# An antibody against a nematode phosphohistidine phosphatase

The surface covered by this antibody Fv comprised a helix rich in acidic residues, a short stretch of strand, and loops bearing phenylalanines, glycines and glutamines. It belonged to the 14 kDa phosphohistidine phosphatase of Plectus sambesii.

Target sequence: MDSVENVDIDGSGKFKYILIKVTDKTGKDSKFIVRGYGRCEFHDKIMEEVTSALGDKYTLDCVGGGKIVHHPDKKQMAVFGESQGFGQADHAKSIEILKKRYPDYSFSQEEAKE

Starting design: VH: EVQLVQSGAEVKKPGASVKVSCKASGYTFTKFYMYWVRQAPGQGLEWIGEIYPRSGEANFNEKFKSRATLTVDTSTSTAYLELSSLRSEDTAVYYCARHGSSTYWGQGTLVTVSS VL: DIQMTQSPSSLSASVGDRVTITCKASQNVDIALAWFQQKPGKAPKGLIYSARLLQSGVPSRFSGSGSGTDFTLTISSLQPEDFATYYCQQYLDGSITFGQGTKVEIK

Backbone model:
């Protein structure tokens, strides 16, 4: 489980993201991870990529999606929205995970206008 | 234990309206789209539309857009489909379904339209 | 509208057979494709989402494949409880269309 990155997202820009519960094959150890990529046109594509990478070793459950706007220059992220196919992620949970990777960032659950 | 429980069967005359309810439990109602689908006797599945309970925004199959209304009551976790100007070809079982990585369906509501 | 065409319309097979059902989209739907099972008098039950991902609780004898316009549902070893009608569904960009269904009869 430690070899699974808690966060893997694009370094900048606006992109779709999903929150995934990862469980080892024994069913006893689990954690949540954040994945999001601008190359993925919709949330299902993100899930397919993560499952291709991790599905042999782990049971994966997408527990919702949304969007991230990643402003590395300002050290800011917005985490908001939903996936039509997977529903709305618990963005507070996603931000909790992101804060550990980006401890000096400010986060919001609203997209700033402009 | 996601459950979607629909209202009972209805018998209607042509020209009337019907309102079918779908009460959700076992999940956070406002976080998932709710779909409405119907199935005429001996036929396949036909999408009517969808609603996002958090916003109340709905999208429709163009075939139904002029006659269908989708609403929600978030305080009771209940979705509603209203279909107006009923015709005999609207006789079908109507389903609500919550989409997700696992999709859950209501038990269906038979609506019979006969003159 | 995106049209979904299933093949065959019906089939008969024996317990233990490998069964393959295909679904063709009139336009590219990428991997936004689901498969459902429906038994007579019952609501549909989800099997596959994102073209190949099993829903929770679905037996591993079910698998999905494909992307773009051509998709396949496979039952690797047909069981008596698999007698049903199977539907594909595309859900790209907030629109939904279903295939016409494939009835699987067990001899």
């Amino acid at each position: 489980m430690d070899s699974v990155e808690n966060v893997d997202i694009d370094g900048s820009g606006k992109f779709k993201y999903i929150l995934i519960k990862v469980t080892d094959k024994t069913g006893k150890d689990s954690k949540f991870i954040v994945r999001g990529y601008g190359r993925c046109e919709f949330h299902d594509k993100i899930m397919e990529e993560v499952t291709s990478a991790l599905g042999d070793k782990y049971t994966l459950d997408c527990v919702g999606g949304g969007k991230i706007v990643h402003h590395p220059d300002k050290k800011q992220m917005a985490v908001f929205g939903e996936s039509q196919g997977f529903g709305q992620a618990d963005h507070a949970k996603s931000i909790e995970i992101l804060k550990k990777r980006y401890p000096d960032y400010s986060f919001s659950q609203e997209e700033a206008k402009e | 234990e996601v459950q979607l429980v629909q209202s009972g069967a209805e018998v209607k005359k042509p020209g009337a309206s019907v309102k079918v309810s779908c009460k959700a439990s076992g999940y956070t109602f406002t976080k998932f789209y709710m779909y409405w689908v119907r199935q005429a006797p001996g036929q396949g599945l036909e999408w009517i539309g969808e609603i996002y309970p958090r916003s109340g925004e709905a999208n429709f199959n163009e075939k139904f857009k002029s006659r269908a209304t989708l609403t929600v009551d978030t305080s009771t976790s209940t979705a509603y489909l209203e279909l107006s100007s009923l015709r005999s070809e609207d006789t079908a079982v109507y389903y609500c379904a919550r989409h997700g990585s696992s999709t859950y369906w209501g038990q269906g509501t038979l609506v019979t339209v006969s003159s | 509208d995106i049209q979904m065409t299933q093949s065959p319309s019906s089939l008969s097979a024996s317990v233990g057979d490998r069964v393959t059902i295909t679904c063709k989209a009139s336009q590219n739907v990428d991997i936004a494709l689901a498969w459902f099972q429906q038994k007579p008098g019952k609501a549909p039950k989800g099997l596959i989402y994102s073209a190949r991902l099993l829903q929770s609780g679905v037996p591993s004898r079910f698998s999905g494949s494909g992307s773009g316009t051509d998709f396949t549902l496979t039952i690797s070893s047909l069981q008596p409880e698999d007698f049903a009608t199977y539907y594909c569904q595309q859900y790209l960009d907030g629109s939904i269309t279903f295939g016409q269904g494939t009835k699987v009869e067990i001899k």

Binder residues carry the prefix H: (heavy) or L: (light), and unprefixed residues are the target's. Numbering runs sequentially along each chain, without an antibody numbering scheme. All structures and binding changes were computed, with nothing measured in the lab.

At the start, the light chain lay mainly against Phe42 and the helix around Asp44, while the heavy chain followed the loop from Glu82 to Gln88. Each design was made from the running best and compared with it.

## From the helix to the Gln84 loop

L:V29D sharply reduced predicted binding. L:Val29, in CDR-L1, had no steady target contact, so contacts did not explain why the variant lacked a reliable pose. A charge in place of this hydrophobic side chain may have unsettled the loop that presented L:Asp30 and L:Ile31.

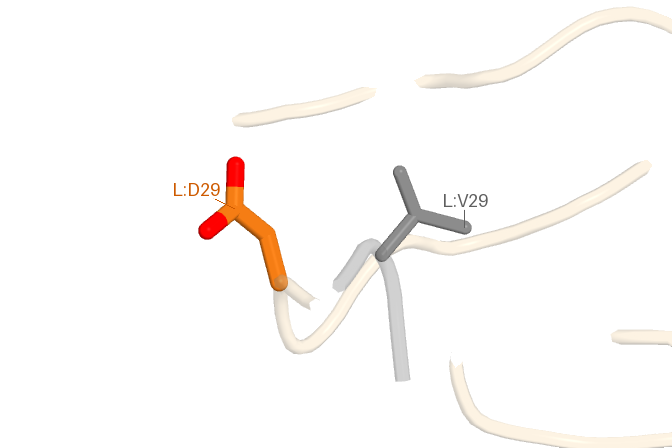
L:V29D laid onto the earlier pose, with no target residue near enough to draw; in close-ups the old side chain is gray, the new one orange and target residues blue. These views use one predicted model apiece and draw its polar contacts as dashes; the text follows the consensus of the predictions, so the two can differ.

L:Y91K ranked far worse. In CDR-L3, L:Tyr91 had rested against Asp44 and hydrogen-bonded to it, whereas the lysine variant could not be placed with confidence. Although lysine complements aspartate in charge, its flexible chain was probably a poor substitute for a ring holding a hydroxyl in position.

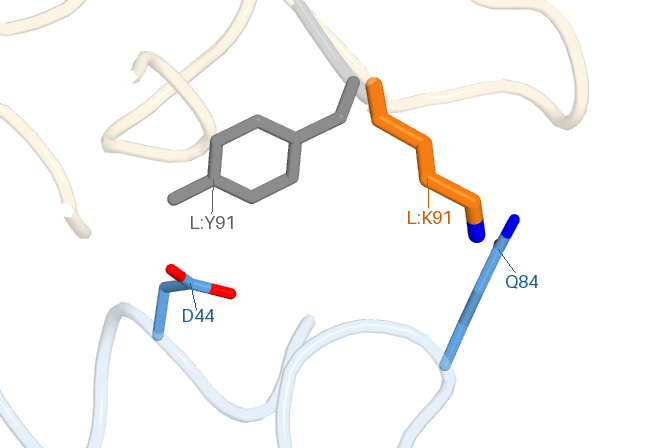
L:Y91K laid onto the earlier pose, with Asp44 and Gln84.

H:Y33M + L:R52E was predicted to be highly damaging. H:Tyr33 in CDR-H1 had leaned on Gln84, and L:Arg52 in CDR-L2 had formed a salt bridge with Glu48 and a hydrogen bond with Ser52. No dependable complex emerged. Glutamate could have repelled Glu48, but that effect could not be separated from losing the tyrosine.

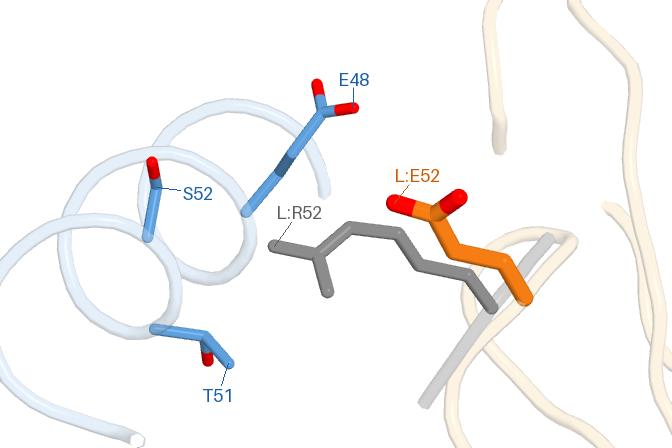
L:R52E with Glu48, Thr51 and Ser52.

With H:F32T + L:G94S, predicted binding fell steeply and the pose became uncertain. H:Phe32 had covered Phe86 and Gly87, while the backbone of L:Gly94 had hydrogen-bonded to Gln84. Threonine offers much less hydrophobic surface, and serine restricts the backbone more than glycine, so either might have contributed.

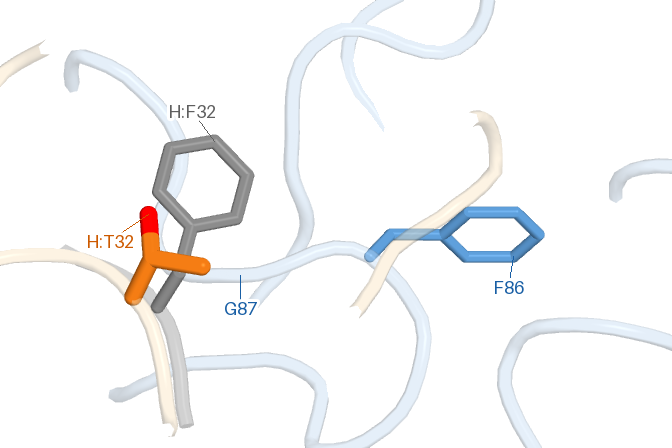
H:F32T laid onto the earlier pose, with Phe86 and Gly87.

L:S50K was expected to be a much weaker binder. The small L:Ser50 of CDR-L2 had sat against Asp44 and hydrogen-bonded to it. Lysine gave no trustworthy pose, suggesting that room mattered more here than opposite charge.

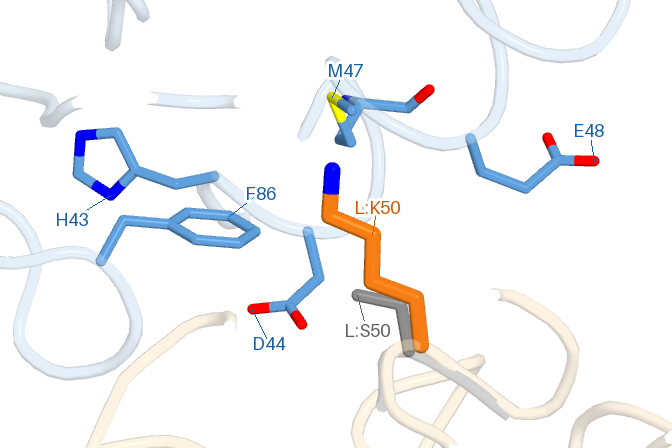
L:S50K laid onto the earlier pose, with His43, Asp44, Met47, Glu48 and Phe86.

## The heavy chain along the strand and loop

H:S101G reduced predicted binding. In CDR-H3, H:Ser101 had hydrogen-bonded to the Cys62 backbone and touched Phe86. Glycine has no hydroxyl and loosens a loop, either of which might explain why the binder's position became doubtful.

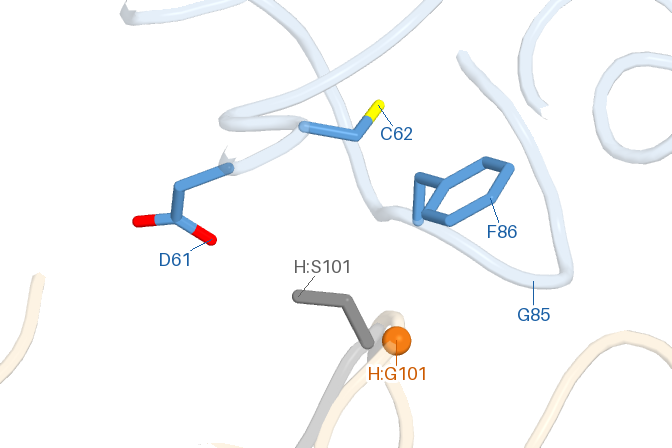
H:S101G with Asp61, Cys62, Gly85 and Phe86.

H:K31S improved predicted binding and became the running best. Both lysine and serine at this CDR-H1 position lay against Gln88 and made a backbone-to-backbone hydrogen bond with it. Such a bond needs no long side chain, which would explain why serine sufficed, but the unchanged contacts did not explain the gain.

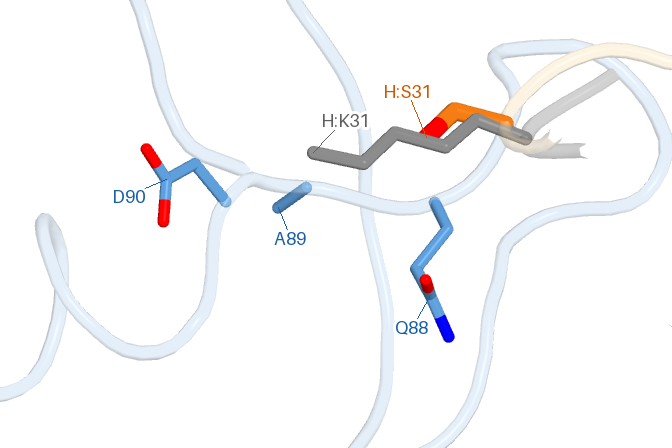
H:K31S with Gln88, Ala89 and Asp90.

H:F32M + L:L92E ranked far worse. The mutations replaced the ring lying on Phe86 and Gly87 and the CDR-L3 leucine lying on Phe42, and no convincing pose remained. Methionine lacks a flat face and glutamate is a poor partner for a phenyl ring, though neither was tested alone.

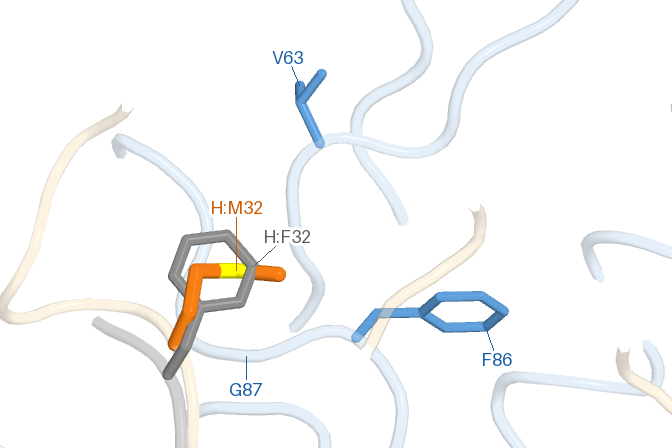
H:F32M with Val63, Phe86 and Gly87.

## The CDR3 loops and their neighbours

L:Y91P + L:L92I was predicted to be severely damaging. These adjacent residues had contacted Asp44 and Phe42 respectively, and the variant had no well-defined placement. Proline, like lysine earlier, removed the tyrosine's ring and hydroxyl, although isoleucine's branching could also have disturbed the fit.

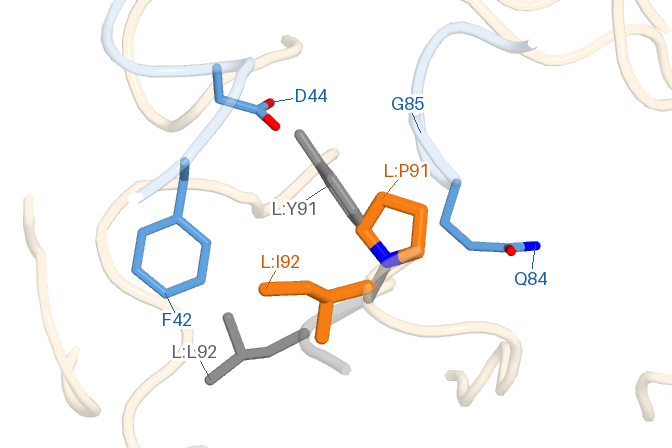
L:Y91P + L:L92I with Phe42, Asp44, Gln84 and Gly85.

Predicted binding also dropped heavily with H:F32S + H:G100K. Besides removing the ring over Phe86, it put a long side chain on H:Gly100, whose backbone had hydrogen-bonded to that of Gly85. The resulting pose was unreliable, and either mutation could have been responsible.

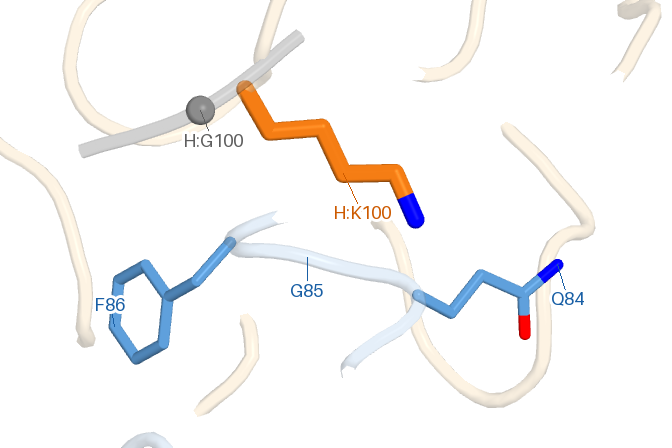
H:G100K laid onto the earlier pose, with Gln84, Gly85 and Phe86.

H:G100I was expected to be a far weaker binder. This time the glycine was changed alone, and again no credible complex formed in the model. Both replacements were consistent with the two backbones approaching too closely at Gly85 to admit a bulky side chain.

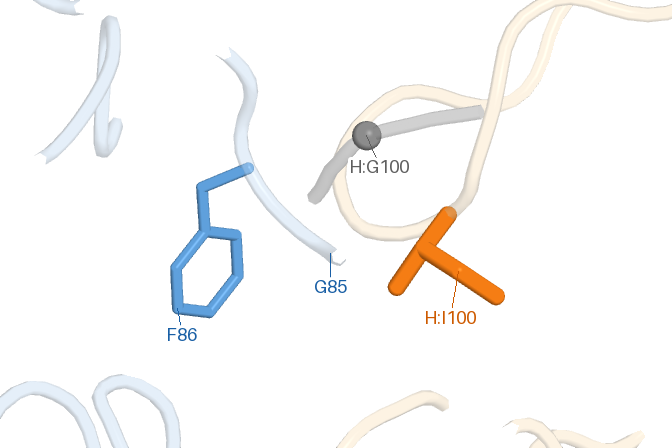
H:G100I laid onto the earlier pose, with Gly85 and Phe86.

H:Y33L ranked worse. Where tyrosine had rested on Gln84, leucine only grazed Gln84 and Gly87. L:Tyr49 gained a contact with Met47, but the backbone hydrogen bond from L:Gly94 to Gln84 disappeared. The broad ring probably supported the glutamine better than an aliphatic side chain could.

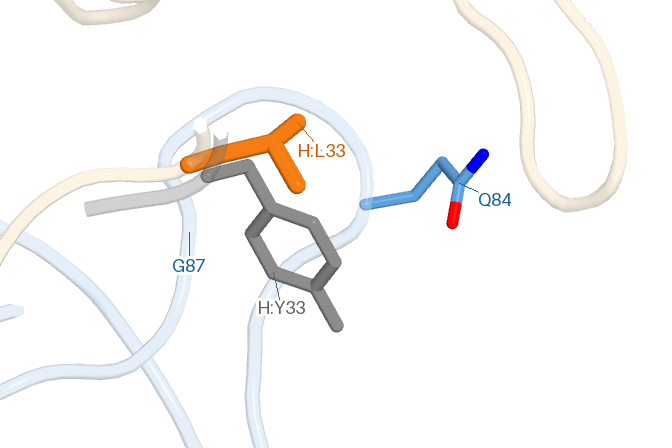
H:Y33L with Gln84 and Gly87, the old binder laid onto the new pose.

H:H99R + L:G94Q was predicted to be strongly advantageous and became the running best. In CDR-H3, histidine had contacted Gly85, whereas arginine lay against Gln84. L:Gln94 merely brushed Gln84, without the glycine's backbone hydrogen bond. Arginine's long, flat-tipped side chain may have suited this polar loop, but the contacts did not account for so large a gain, and neither mutation could be credited alone.

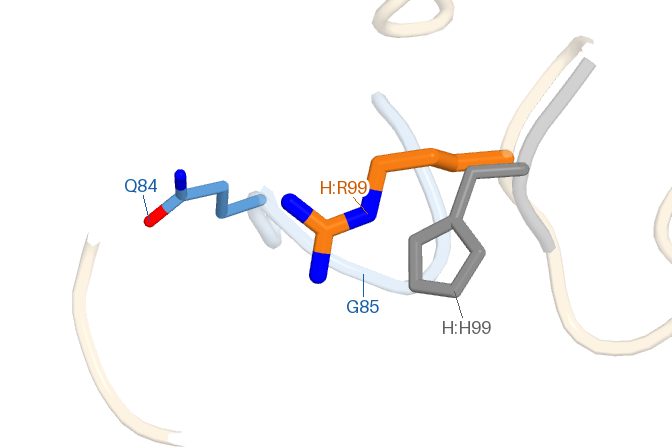
H:H99R with Gln84 and Gly85.

## Around Phe42, Asp44 and Gln88

L:A32I improved predicted binding and was carried forward in the running best. The CDR-L1 alanine had made no consistent contact, but isoleucine reached both Phe42 and Asp44. Elsewhere, H:Arg54 settled against Gln88. The larger hydrophobic side chain probably filled spare space beside the Phe42 ring.

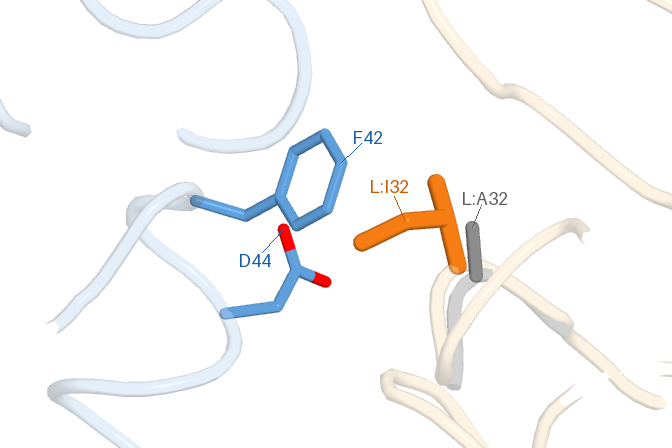
L:A32I with Phe42 and Asp44.

H:Y33R + L:L92D ranked far worse. Charged residues replaced the tyrosine on Gln84 and the leucine on Phe42, leaving the pose unresolved. The result fitted earlier hints that both sites preferred their original uncharged partners, without showing which mattered more.

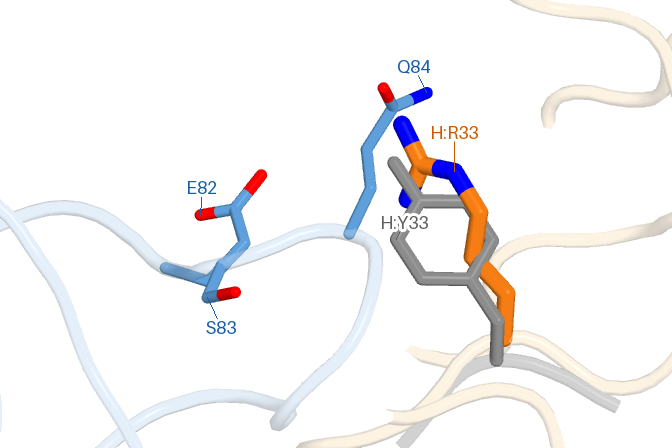
H:Y33R laid onto the earlier pose, with Glu82, Ser83 and Gln84.

H:R54Y + L:D93H left predicted binding essentially unchanged, and the running best stayed. H:Arg54 in CDR-H2 had hydrogen-bonded to Gln88 and lain against it, while tyrosine made only glancing contact. L:His93 kept the backbone hydrogen bond to Gln84 that L:Asp93 had been making. Both positions seemed tolerant, unless opposing effects cancelled.

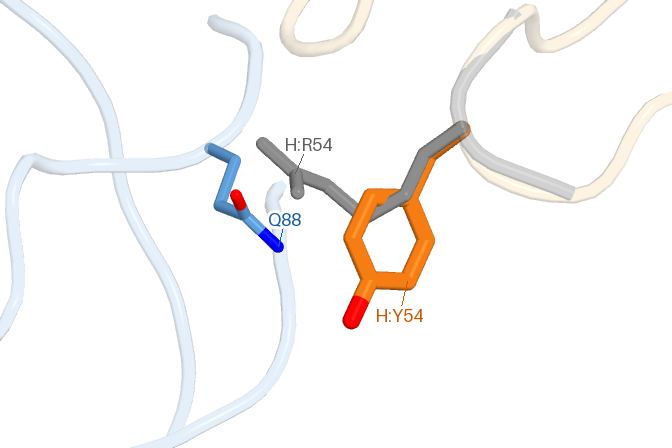
H:R54Y with Gln88.

L:S50R greatly reduced predicted binding. As with lysine, a long cation replaced the serine bonded to Asp44, and no secure pose was found. The two results together pointed to a site too tight for either side chain.

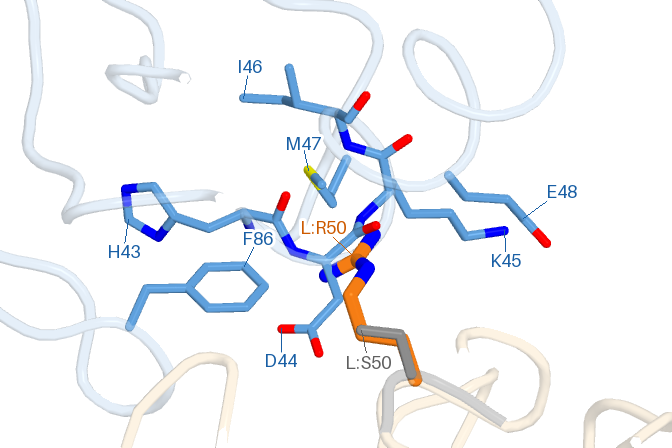
L:S50R laid onto the earlier pose, with His43, Asp44, Met47, Glu48 and Phe86 among the residues drawn.

L:Y49R was expected to be a weaker binder. Like the framework tyrosine, arginine touched Phe86, and it added a salt bridge with Asp44 and a hydrogen bond to the Gly85 backbone. L:Asp30 also gained packing against Lys45. However, H:Ser101 lost its contacts with both Cys62 and Phe86, a cost that seemingly outweighed the new bonds.

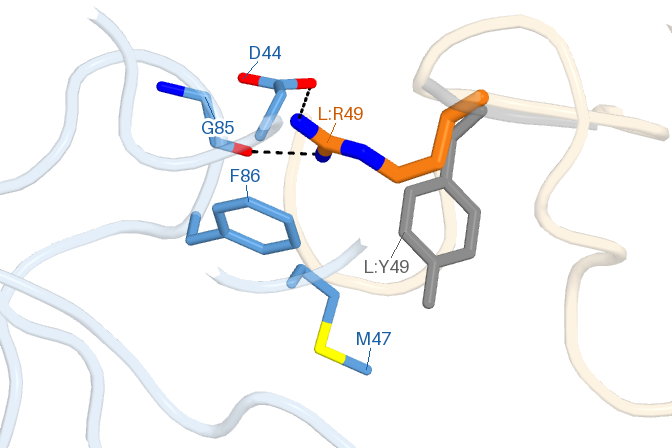
L:Y49R with Asp44, Met47, Gly85 and Phe86.

## The interface as a whole

The overall best design carried H:K31S + H:H99R + L:A32I + L:G94Q. It ranked far better than the start and had a confidently predicted interface. In this model H:Arg99 lay against Gly85, and H:Ser101 also hydrogen-bonded to Asp61.

Final design: VH: EVQLVQSGAEVKKPGASVKVSCKASGYTFTSFYMYWVRQAPGQGLEWIGEIYPRSGEANFNEKFKSRATLTVDTSTSTAYLELSSLRSEDTAVYYCARRGSSTYWGQGTLVTVSS VL: DIQMTQSPSSLSASVGDRVTITCKASQNVDIILAWFQQKPGKAPKGLIYSARLLQSGVPSRFSGSGSGTDFTLTISSLQPEDFATYYCQQYLDQSITFGQGTKVEIK

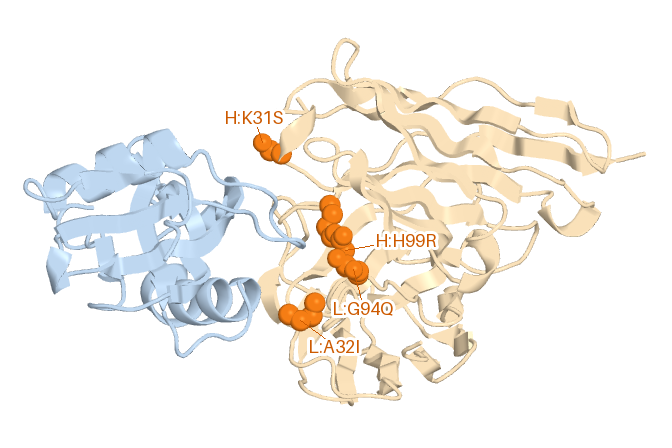
The whole final complex, with the target pale blue, the binder pale orange and side chains that differ from the start as orange spheres.

On the helix side, the predictions favored meeting Asp44 with neutral hydroxyls, from a small L:Ser50 and an aromatic L:Tyr91, and covering Phe42 with hydrophobic L:Ile32 and L:Leu92. L:Arg52 supplied a positive partner for Glu48. Along the strand and loop, they favored glycine at H:100 for the backbone bond to Gly85, serine at H:101 for Cys62 and at H:31 beside Gln88, and aromatic rings at H:33 for Gln84 and at H:32 and L:49 for Phe86. H:Arg99 and L:Gln94 were supported as a pair, and the evidence for H:Phe32, L:Arg52 and L:Leu92 likewise came only from double mutations.

The predictions argued against bulk at H:100, aspartate at L:29, and long positive side chains at L:49, L:50 or L:91, however inviting the nearby Asp44 looked. Around that residue, close fit appeared to count for more than opposite charge.